Client: The target is a DnaB-like helicase N terminal domain-containing protein from Actinomycetes: MSCQGFRGRAGDQKVTTDVQTAEELTLTDEESRLLQLGLIEWCGPARSTEEFAVAMGFDGTEDLHYRSLRIRAALIAREALEPMDWARALLATEVAFASDVVGSGYEWSTTTGWSDEATVRVLRSTQLKLIRTVAPLVGRDLGTRPALRPATG

The starting minibinder is: MSEVLRFLREIRESAEESLGRAGPKRPYAYLLMLLIEVAMDVAAGRVSPEEGFRRMLSLVLDFIRFIKGSEDEEYIDSVEDFYEEAEEELRRR

Structure prediction before any mutation:
Amino acid sequence: MSCQGFRGRAGDQKVTTDVQTAEELTLTDEESRLLQLGLIEWCGPARSTEEFAVAMGFDGTEDLHYRSLRIRAALIAREALEPMDWARALLATEVAFASDVVGSGYEWSTTTGWSDEATVRVLRSTQLKLIRTVAPLVGRDLGTRPALRPATG
Amino acid sequence: MSEVLRFLREIRESAEESLGRAGPKRPYAYLLMLLIEVAMDVAAGRVSPEEGFRRMLSLVLDFIRFIKGSEDEEYIDSVEDFYEEAEEELRRR
């Protein structure tokens, strides 16, 4: 009785709901660095609230600080992350880029040296590469129309 | 007024200033304003932390799928469409 371990074909990536490395997601080193820069904004004396941290997928402000460090270290070490940590990295980076109030409290270009133009180019590419990994977390096939505000459920 | 709501309003006000400036950050400032509304719902107890996360991530996924390209004509066009849809949604609410 040989269970060869053969699985049905899922393309080159074996499992999109399990842990994945940046390389498996085809992220470039620059895209990985973008996420590392976003995460570092929340380490140390960072401006945030419990409610914002939990809405970004962390267990509160302490978790936002420590898990951001852990996710960043994993990215540097080229280690795999679970989908939830990819989502946390993405949200943390987008918010840090968009706001000069949260995290360090300085403008993105001041803390990172990246222009807004360069950041958007790399961030768009990063977002497109992460969508299949993070979409299952909300269990939905998203339409083509963004909502201003989620419908109250 | 609670310290949480004051801070969330501070973030929102800064994002609104970014919307007033032309540039590639405007779509992300608009997205942030939508995310802040979710955080306010969580802070007010209208939405659980878990539902807040689902709503924030859903907004980001909608943004990713709505906005096309990066720094080219398709990107610029999709950013304008995103703003138009967002403004229409605000008028409905």
């Amino acid at each position: 009785m040989s269970c060869q371990g053969f699985r049905g074909r899922a393309g080159d990536q074996k499992v999109t709901t399990d842990v994945q490395t940046a390389e498996e997601l085809t992220l470039t080193d620059e895209e990985s660095r973008l996420l590392q820069l976003g995460l570092i904004e929340w380490c140390g004396p960072a401006r945030s609230t419990e409610e914002f941290a939990v809405a970004m997928g962390f267990d509160g402000t302490e978790d936002l600080h420590y898990r951001s460090l852990r996710i960043r270290a994993a990215l540097i070490a080229r280690e795999a992350l679970e989908p939830m940590d990819w989502a946390r990295a993405l949200l943390a980076t987008e918010v840090a880029f968009a706001s000069d109030v949260v995290g360090s409290g300085y403008e993105w270009s001041t803390t990172t040296g990246w222009s807004d133009e360069a950041t958007v180019r790399v961030l768009r590419s990063t977002q497109l590469k992460l969508i299949r990994t993070v979409a299952p977390l909300v269990g939905r096939d998203l339409g083509t129309r963004p909502a201003l505000r989620p419908a109250t459920g | 007024m609670s310290e949480v709501l004051r801070f969330l309003r501070e973030i929102r006000e800064s994002a609104e200033e970014s919307l007033g400036r032309a540039g590639p950050k405007r779509p992300y400032a608009y997205l942030l304003m939508l995310l802040i509304e979710v955080a306010m719902d969580v802070a007010a107890g209208r939405v659980s932390p878990e539902e807040g996360f689902r709503r924030m991530l859903s907004l980001v996924l909608d943004f990713i799928r709505f906005i096309k390209g990066s720094e080219d004509e398709e990107y610029i066009d999709s950013v304008e469409d995103f703003y138009e849809e967002a403004e229409e949604e605000l008028r409905r609410r």

All structures and binding effects here come from computation, not measurement. What does K68A/L90M do to the binder?

Consultant: K68, in a loop, grazes the target's R124, while L90, on helix 4, has no lasting contact. Predicted binding is unchanged. A68 only brushes the target's L128 and M90 makes no steady contact either, so little seems to be at stake. The starting sequence remains the working design.

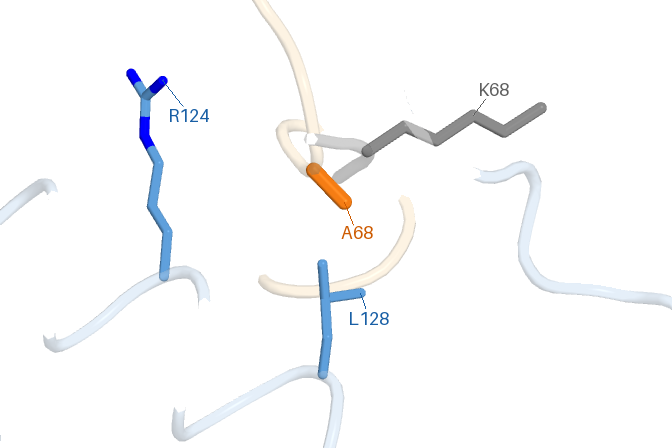
K68A near the target's R124 and L128, with the old side chain gray, the new one orange and target residues blue. Here and below, any dashes link polar atoms that lie close in one sampled model; the discussion ignores those that don't recur across predictions.

Client: What about I36V/Y75F?

Consultant: I36, on helix 2, rests against the target's F52, and Y75, on helix 4, against its V120 and R124. This mutant ranks better and becomes the working design. The smaller V36 still reaches F52, whereas F75, lacking the hydroxyl, has no stable contact. The contacts don't explain the gain.

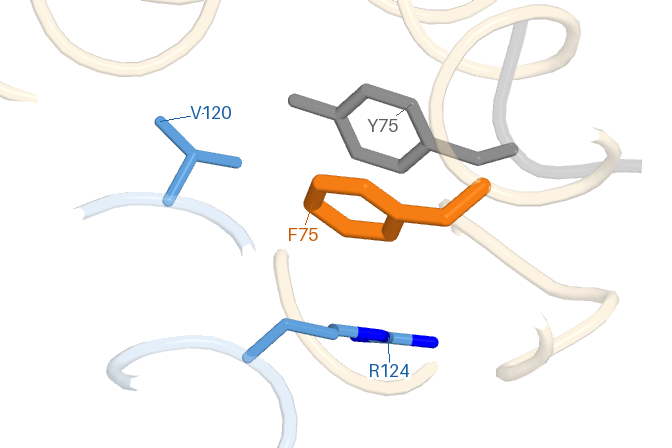
Y75F with the target's V120 and R124.

Client: And F7W/L32R/F75I?

Consultant: F7, on helix 1, lies across the target's R47, S48, T49, V101 and V102. L32, on helix 2, meets its V95, A98 and S99, and F75 has no steady partner. Predicted affinity is far lower. The binder shifts, W7 trades S48 and both valines for F52, R32 loses V95, and I75 remains unengaged. A bulkier ring and a charge in a largely nonpolar patch are both plausible causes.

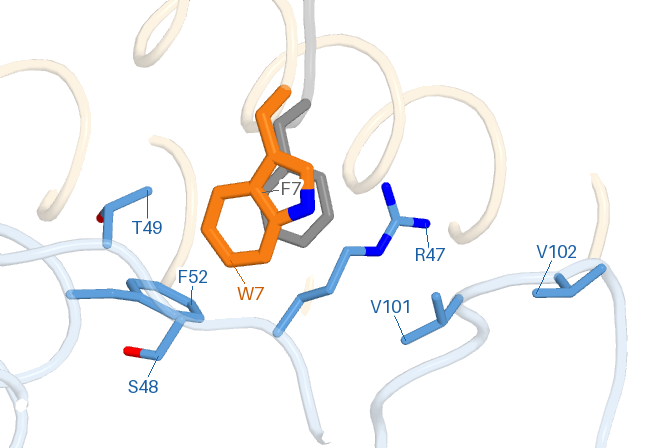
F7W among the target's R47, S48, T49, F52, V101 and V102.

Client: How does I11P/F53N fare?

Consultant: I11, on helix 1, contacts the target's F52, V101 and V102. F53, on helix 3, sits among its A55, M56, G57, M84, A87 and L91. The calculation disfavors the pair, and it is dropped. The binder moves, and P11 barely reaches F52. N53 hydrogen-bonds to the backbone of the target's A55 and M56 but gives up most of the pocket. Those bonds probably cannot replace a buried ring, and proline may also distort helix 1.

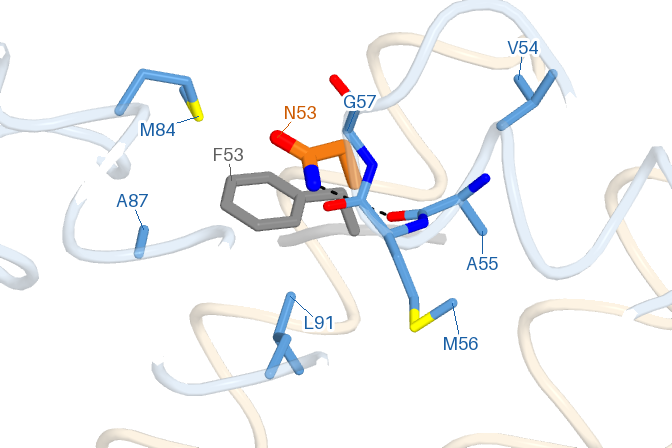
F53N with the target's A55, M56, G57, M84, A87 and L91.

Client: What happens with L31I/V60R?

Consultant: L31, on helix 2, skims the target's E94, and V60, on helix 3, sits against that same glutamate. This is predicted to impair binding severely. I31 has no lasting contact, while R60 forms a salt bridge with E94 and presses on the target's L91. Burying a charge beside that leucine may cost more than the bridge returns, though L31I could contribute.

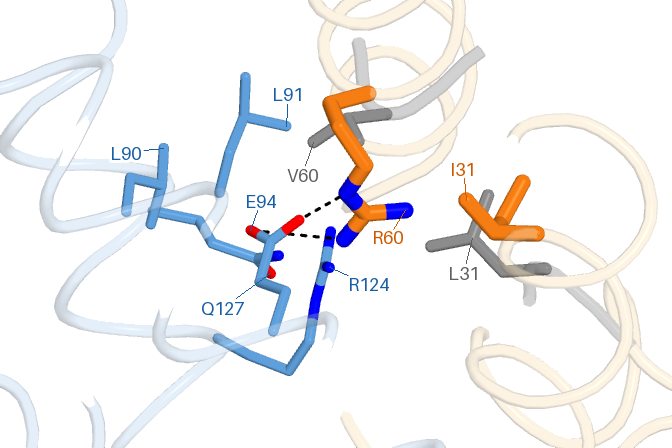
V60R and L31I near the target's L90, L91 and E94.

Client: What of I11M/Y28V/I64H?

Consultant: I11 occupies the target's F52, V101 and V102 patch. Y28, on helix 2, touches its F97, V120 and L123 and hydrogen-bonds to Q127, while I64, on helix 3, meets Q127 and I131. The ranking is about level, so the working design stands. M11 keeps all three partners, V28 reaches only F97 and A98, and H64 disengages. The binder repositions, and new packing elsewhere, including V60 against the target's L90 and L91, may offset the losses.

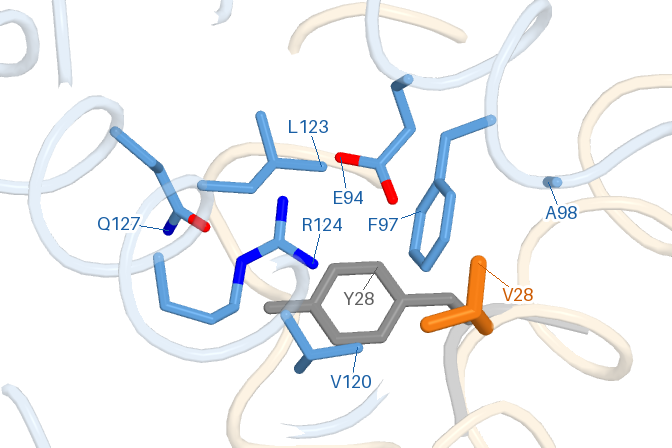
Y28V with the target's F97, A98, V120, L123 and Q127.

Client: And I67F/K68E?

Consultant: I67, at the end of helix 3, leans on the target's R124, which K68 only grazes. Predicted binding is improved, and both mutations join the working design. E68 lies against the target's L128, and F67 and S70 make backbone hydrogen bonds with R124. Removing a positive charge near that arginine might help the loop settle, but K68A showed no gain, so the glutamate itself or F67 probably matters.

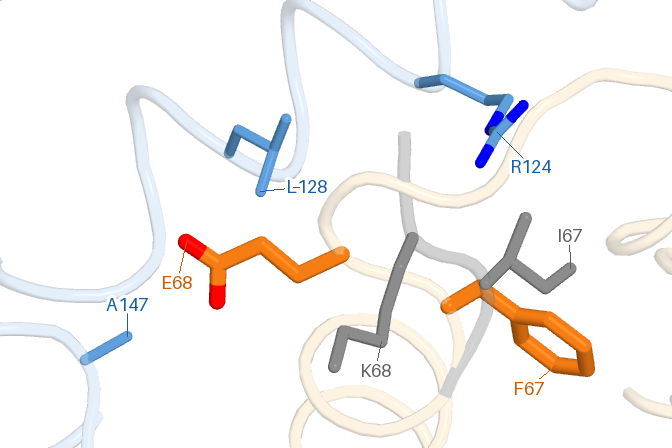
K68E and I67F beside the target's R124 and L128.

Client: What does S14N/V36T/R65E do?

Consultant: S14, on helix 1, hydrogen-bonds to the target's D100, V36 touches its F52, and R65, on helix 3, its I131. Predicted affinity holds steady, so none is kept. N14 adds a bond to D100's backbone, T36 still meets F52, and E65 swaps I131 for salt bridges with the target's R140 and R145. Exposed polar contacts compete with water, which may be why they bring no net benefit.

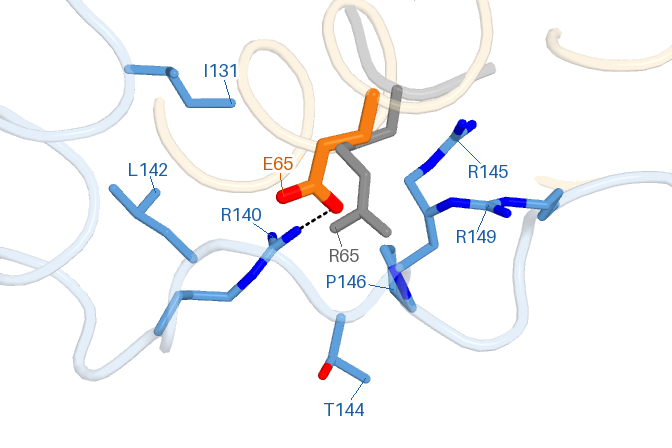
R65E with the target's I131, R140 and R145.

Client: How about K25E/Y28F/S58E?

Consultant: K25, on helix 2, packs with the target's F97, bonds to its backbone and forms a salt bridge with D116. Y28 hydrogen-bonds to the target's Q127, and S58, on helix 3, brushes its V138 and R140. The calculation shows no real preference, and the working design stays. E25 keeps the F97 packing but puts like charge near D116, F28 retains the packing without the hydrogen bond, and E58 contacts V138. The lost polar bonds appear dispensable, unless E58 compensates.

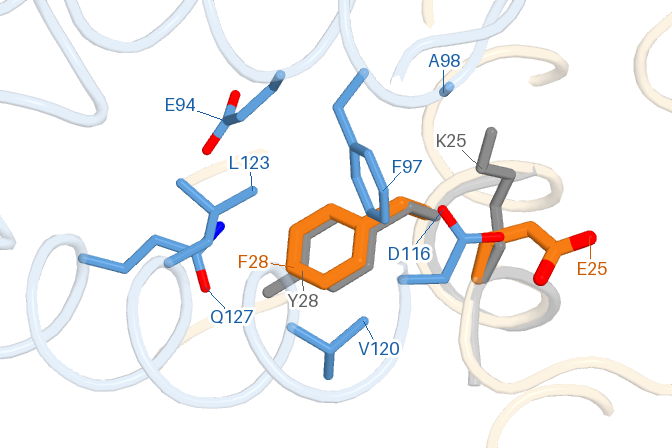
Y28F and K25E near the target's F97, D116, V120, L123 and Q127.

Client: What comes of A43F/R65L?

Consultant: A43, on helix 2, touches the target's E51, and R65 its I131. This ranks about the same and is set aside. F43 and L65 simply keep those partners, suggesting that extra hydrophobic surface finds little more to cover here.

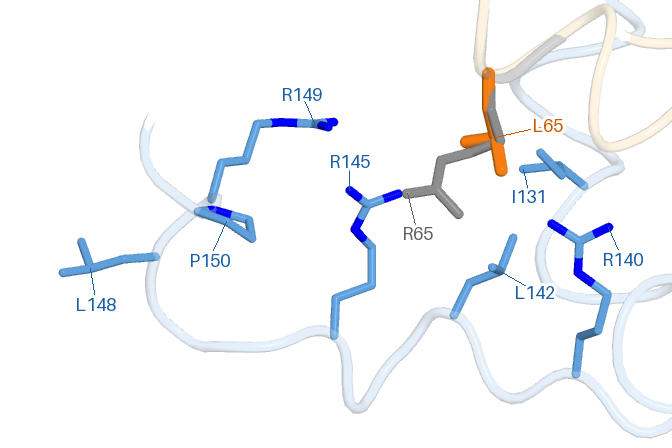
R65L with the target's I131, R140 and R145.

Client: And M56A/S70M/D72E?

Consultant: The binder's M56, on helix 3, presses against the target's F52, A55 and M56. S70, in the loop, makes a backbone hydrogen bond with the target's R124, and D72, on helix 4, a salt bridge with it. The calculation favors this mutant, making it the working design. A56 touches only A55, M70 keeps the backbone bond, and E72 loses the bridge. Meanwhile the binder's L32 gains the target's F52, and L35 and V60 gain its L91. The smaller residue may let its neighbors close in, though three mutations share the result.

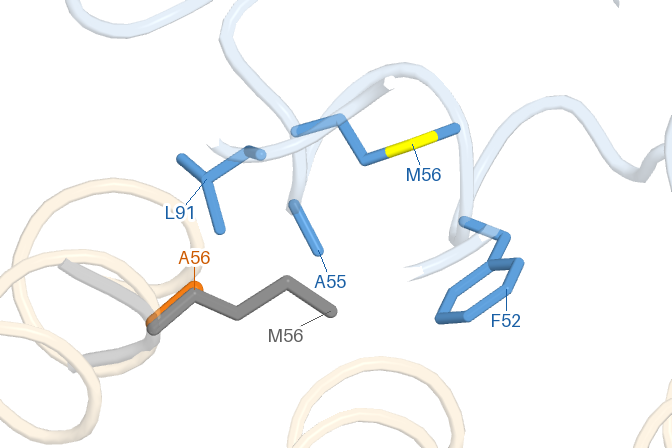
M56A with the target's F52, A55, M56 and L91.

Client: What does L32M/D62A give?

Consultant: L32 now contacts the target's F52, V95, A98 and S99, while D62, on helix 3, has no steady partner. Predicted binding is reduced. M32 keeps all four contacts and A62 makes none, but the binder's F7, L35 and L57 each lose one. Flexible methionine may support the surrounding packing less well than leucine, although D62A could act within the binder.

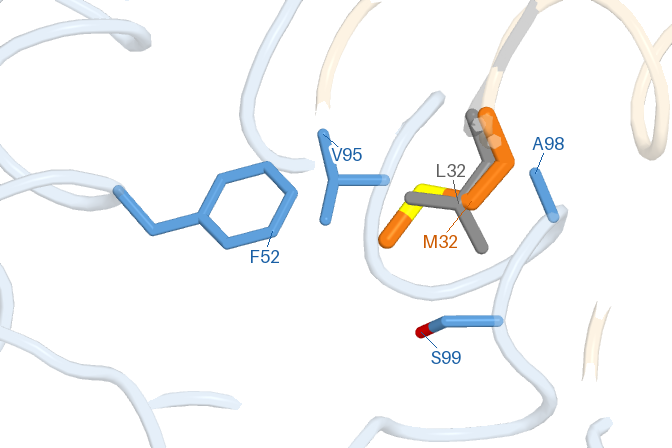
L32M among the target's F52, V95, A98 and S99.

Client: And F7A/A29Y/V36W?

Consultant: F7 covers the target's R47, S48, T49 and V101. A29, on helix 2, just reaches its A98, and V36 meets F52. This mutant ranks worse. Y29 packs against A98 and hydrogen-bonds to the target's D100, and W36 stays on F52, but A7 loses all steady contact. The missing ring is a likely cause, though crowding by W36 is possible too.

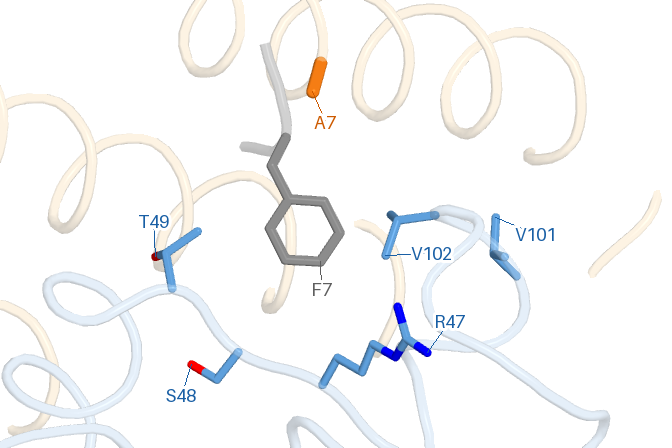
F7A with the target's R47, S48, T49 and V101.

Client: What happens with A56M/E68P?

Consultant: A56 touches the target's A55, and E68 its L128. Predicted affinity falls sharply. The restored methionine regains its old partners, but the contacts that L32, L35 and V60 had gained disappear, supporting the idea that it holds them off. P68 also loses L128 and may strain the loop, so methionine can't take all the blame.

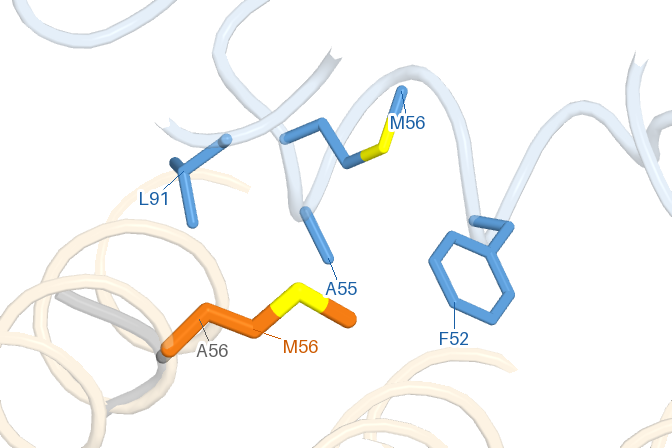
A56M with the target's F52, A55, M56 and L91.

Client: How does P24N/R65L/E89Y compare?

Consultant: P24, in the loop before helix 2, touches the target's D116 and E117. R65 meets its I131, and E89, on helix 4, has no regular contact. Predicted binding is essentially unchanged, so the working design is retained. N24 keeps only E117, L65 adds the target's R145, and Y89 remains unengaged. These look like tolerant, peripheral positions.

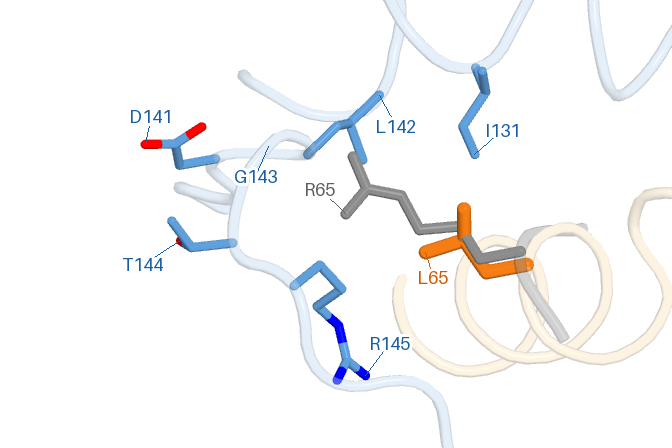
R65L beside the target's I131 and R145.

Client: And V60Y/E89D?

Consultant: V60 sits against the target's L91 and E94, and E89 has no partner. The calculation neither favors nor disfavors the pair. D89 makes no steady contact, while Y60 adds the target's L90 and a hydrogen bond to Q127, perhaps offset by contacts that the binder's L57, F63 and F75 lose. Since tyrosine fits, any trouble from arginine here more likely reflects charge than size.

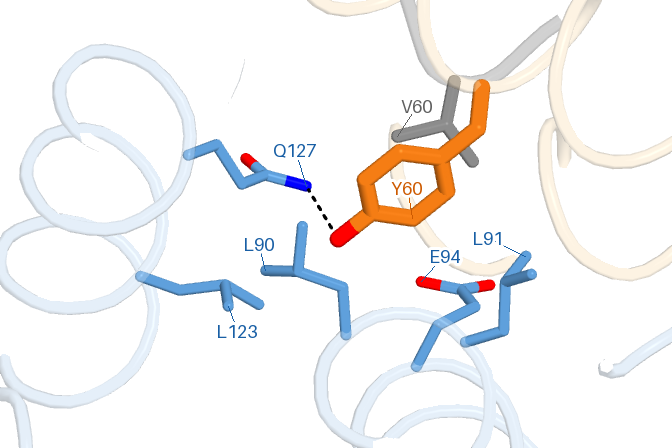
V60Y with the target's L90, L91, E94 and Q127.

Client: Which design comes out best?

Consultant: The working design, carrying I36V/M56A/I67F/K68E/S70M/D72E/Y75F, ranks far better than the start and has a confidently predicted interface: MSEVLRFLREIRESAEESLGRAGPKRPYAYLLMLLVEVAMDVAAGRVSPEEGFRRALSLVLDFIRFFEGMEEEEFIDSVEDFYEEAEEELRRR

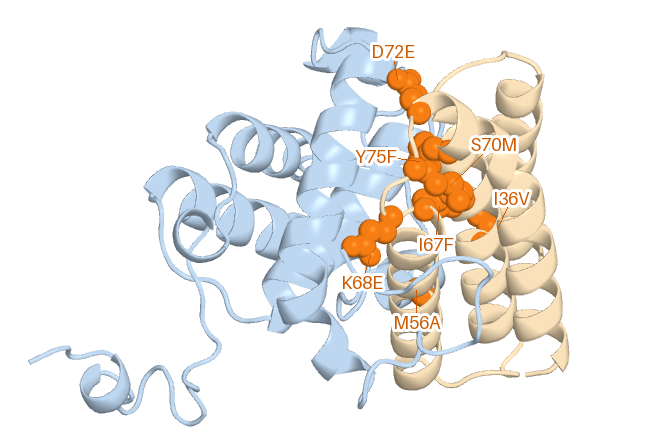
The whole final complex, with the target pale blue, the binder pale orange and side chains that differ from the start as orange spheres.

Client: So what does this target want from a binder?

Consultant: The predictions favor close hydrophobic packing, although every mutation was assessed alongside others. On helix 1, they favor phenylalanine at 7 and isoleucine or methionine at 11, by the target's V101. On helix 2, they favor leucine at 32 and a compact residue at 36, against the target's F52. On helix 3, they favor phenylalanine in the pocket at 53, alanine at 56 and an uncharged residue at 60, beside the target's L91, while L57 and L61 cover its nonpolar stretch from I131 to V138. The best design also has F67, E68 and M70 along the target's R124 and L128.

Binder positions 24, 25, 28, 43, 65 and 89 appear tolerant, and extra salt bridges bring no predicted gain. The calculations argue against arginine at 32 or 60, proline at 11 or 68, a much larger or smaller residue at 7, a small polar one at 53, and methionine at 32 or 56.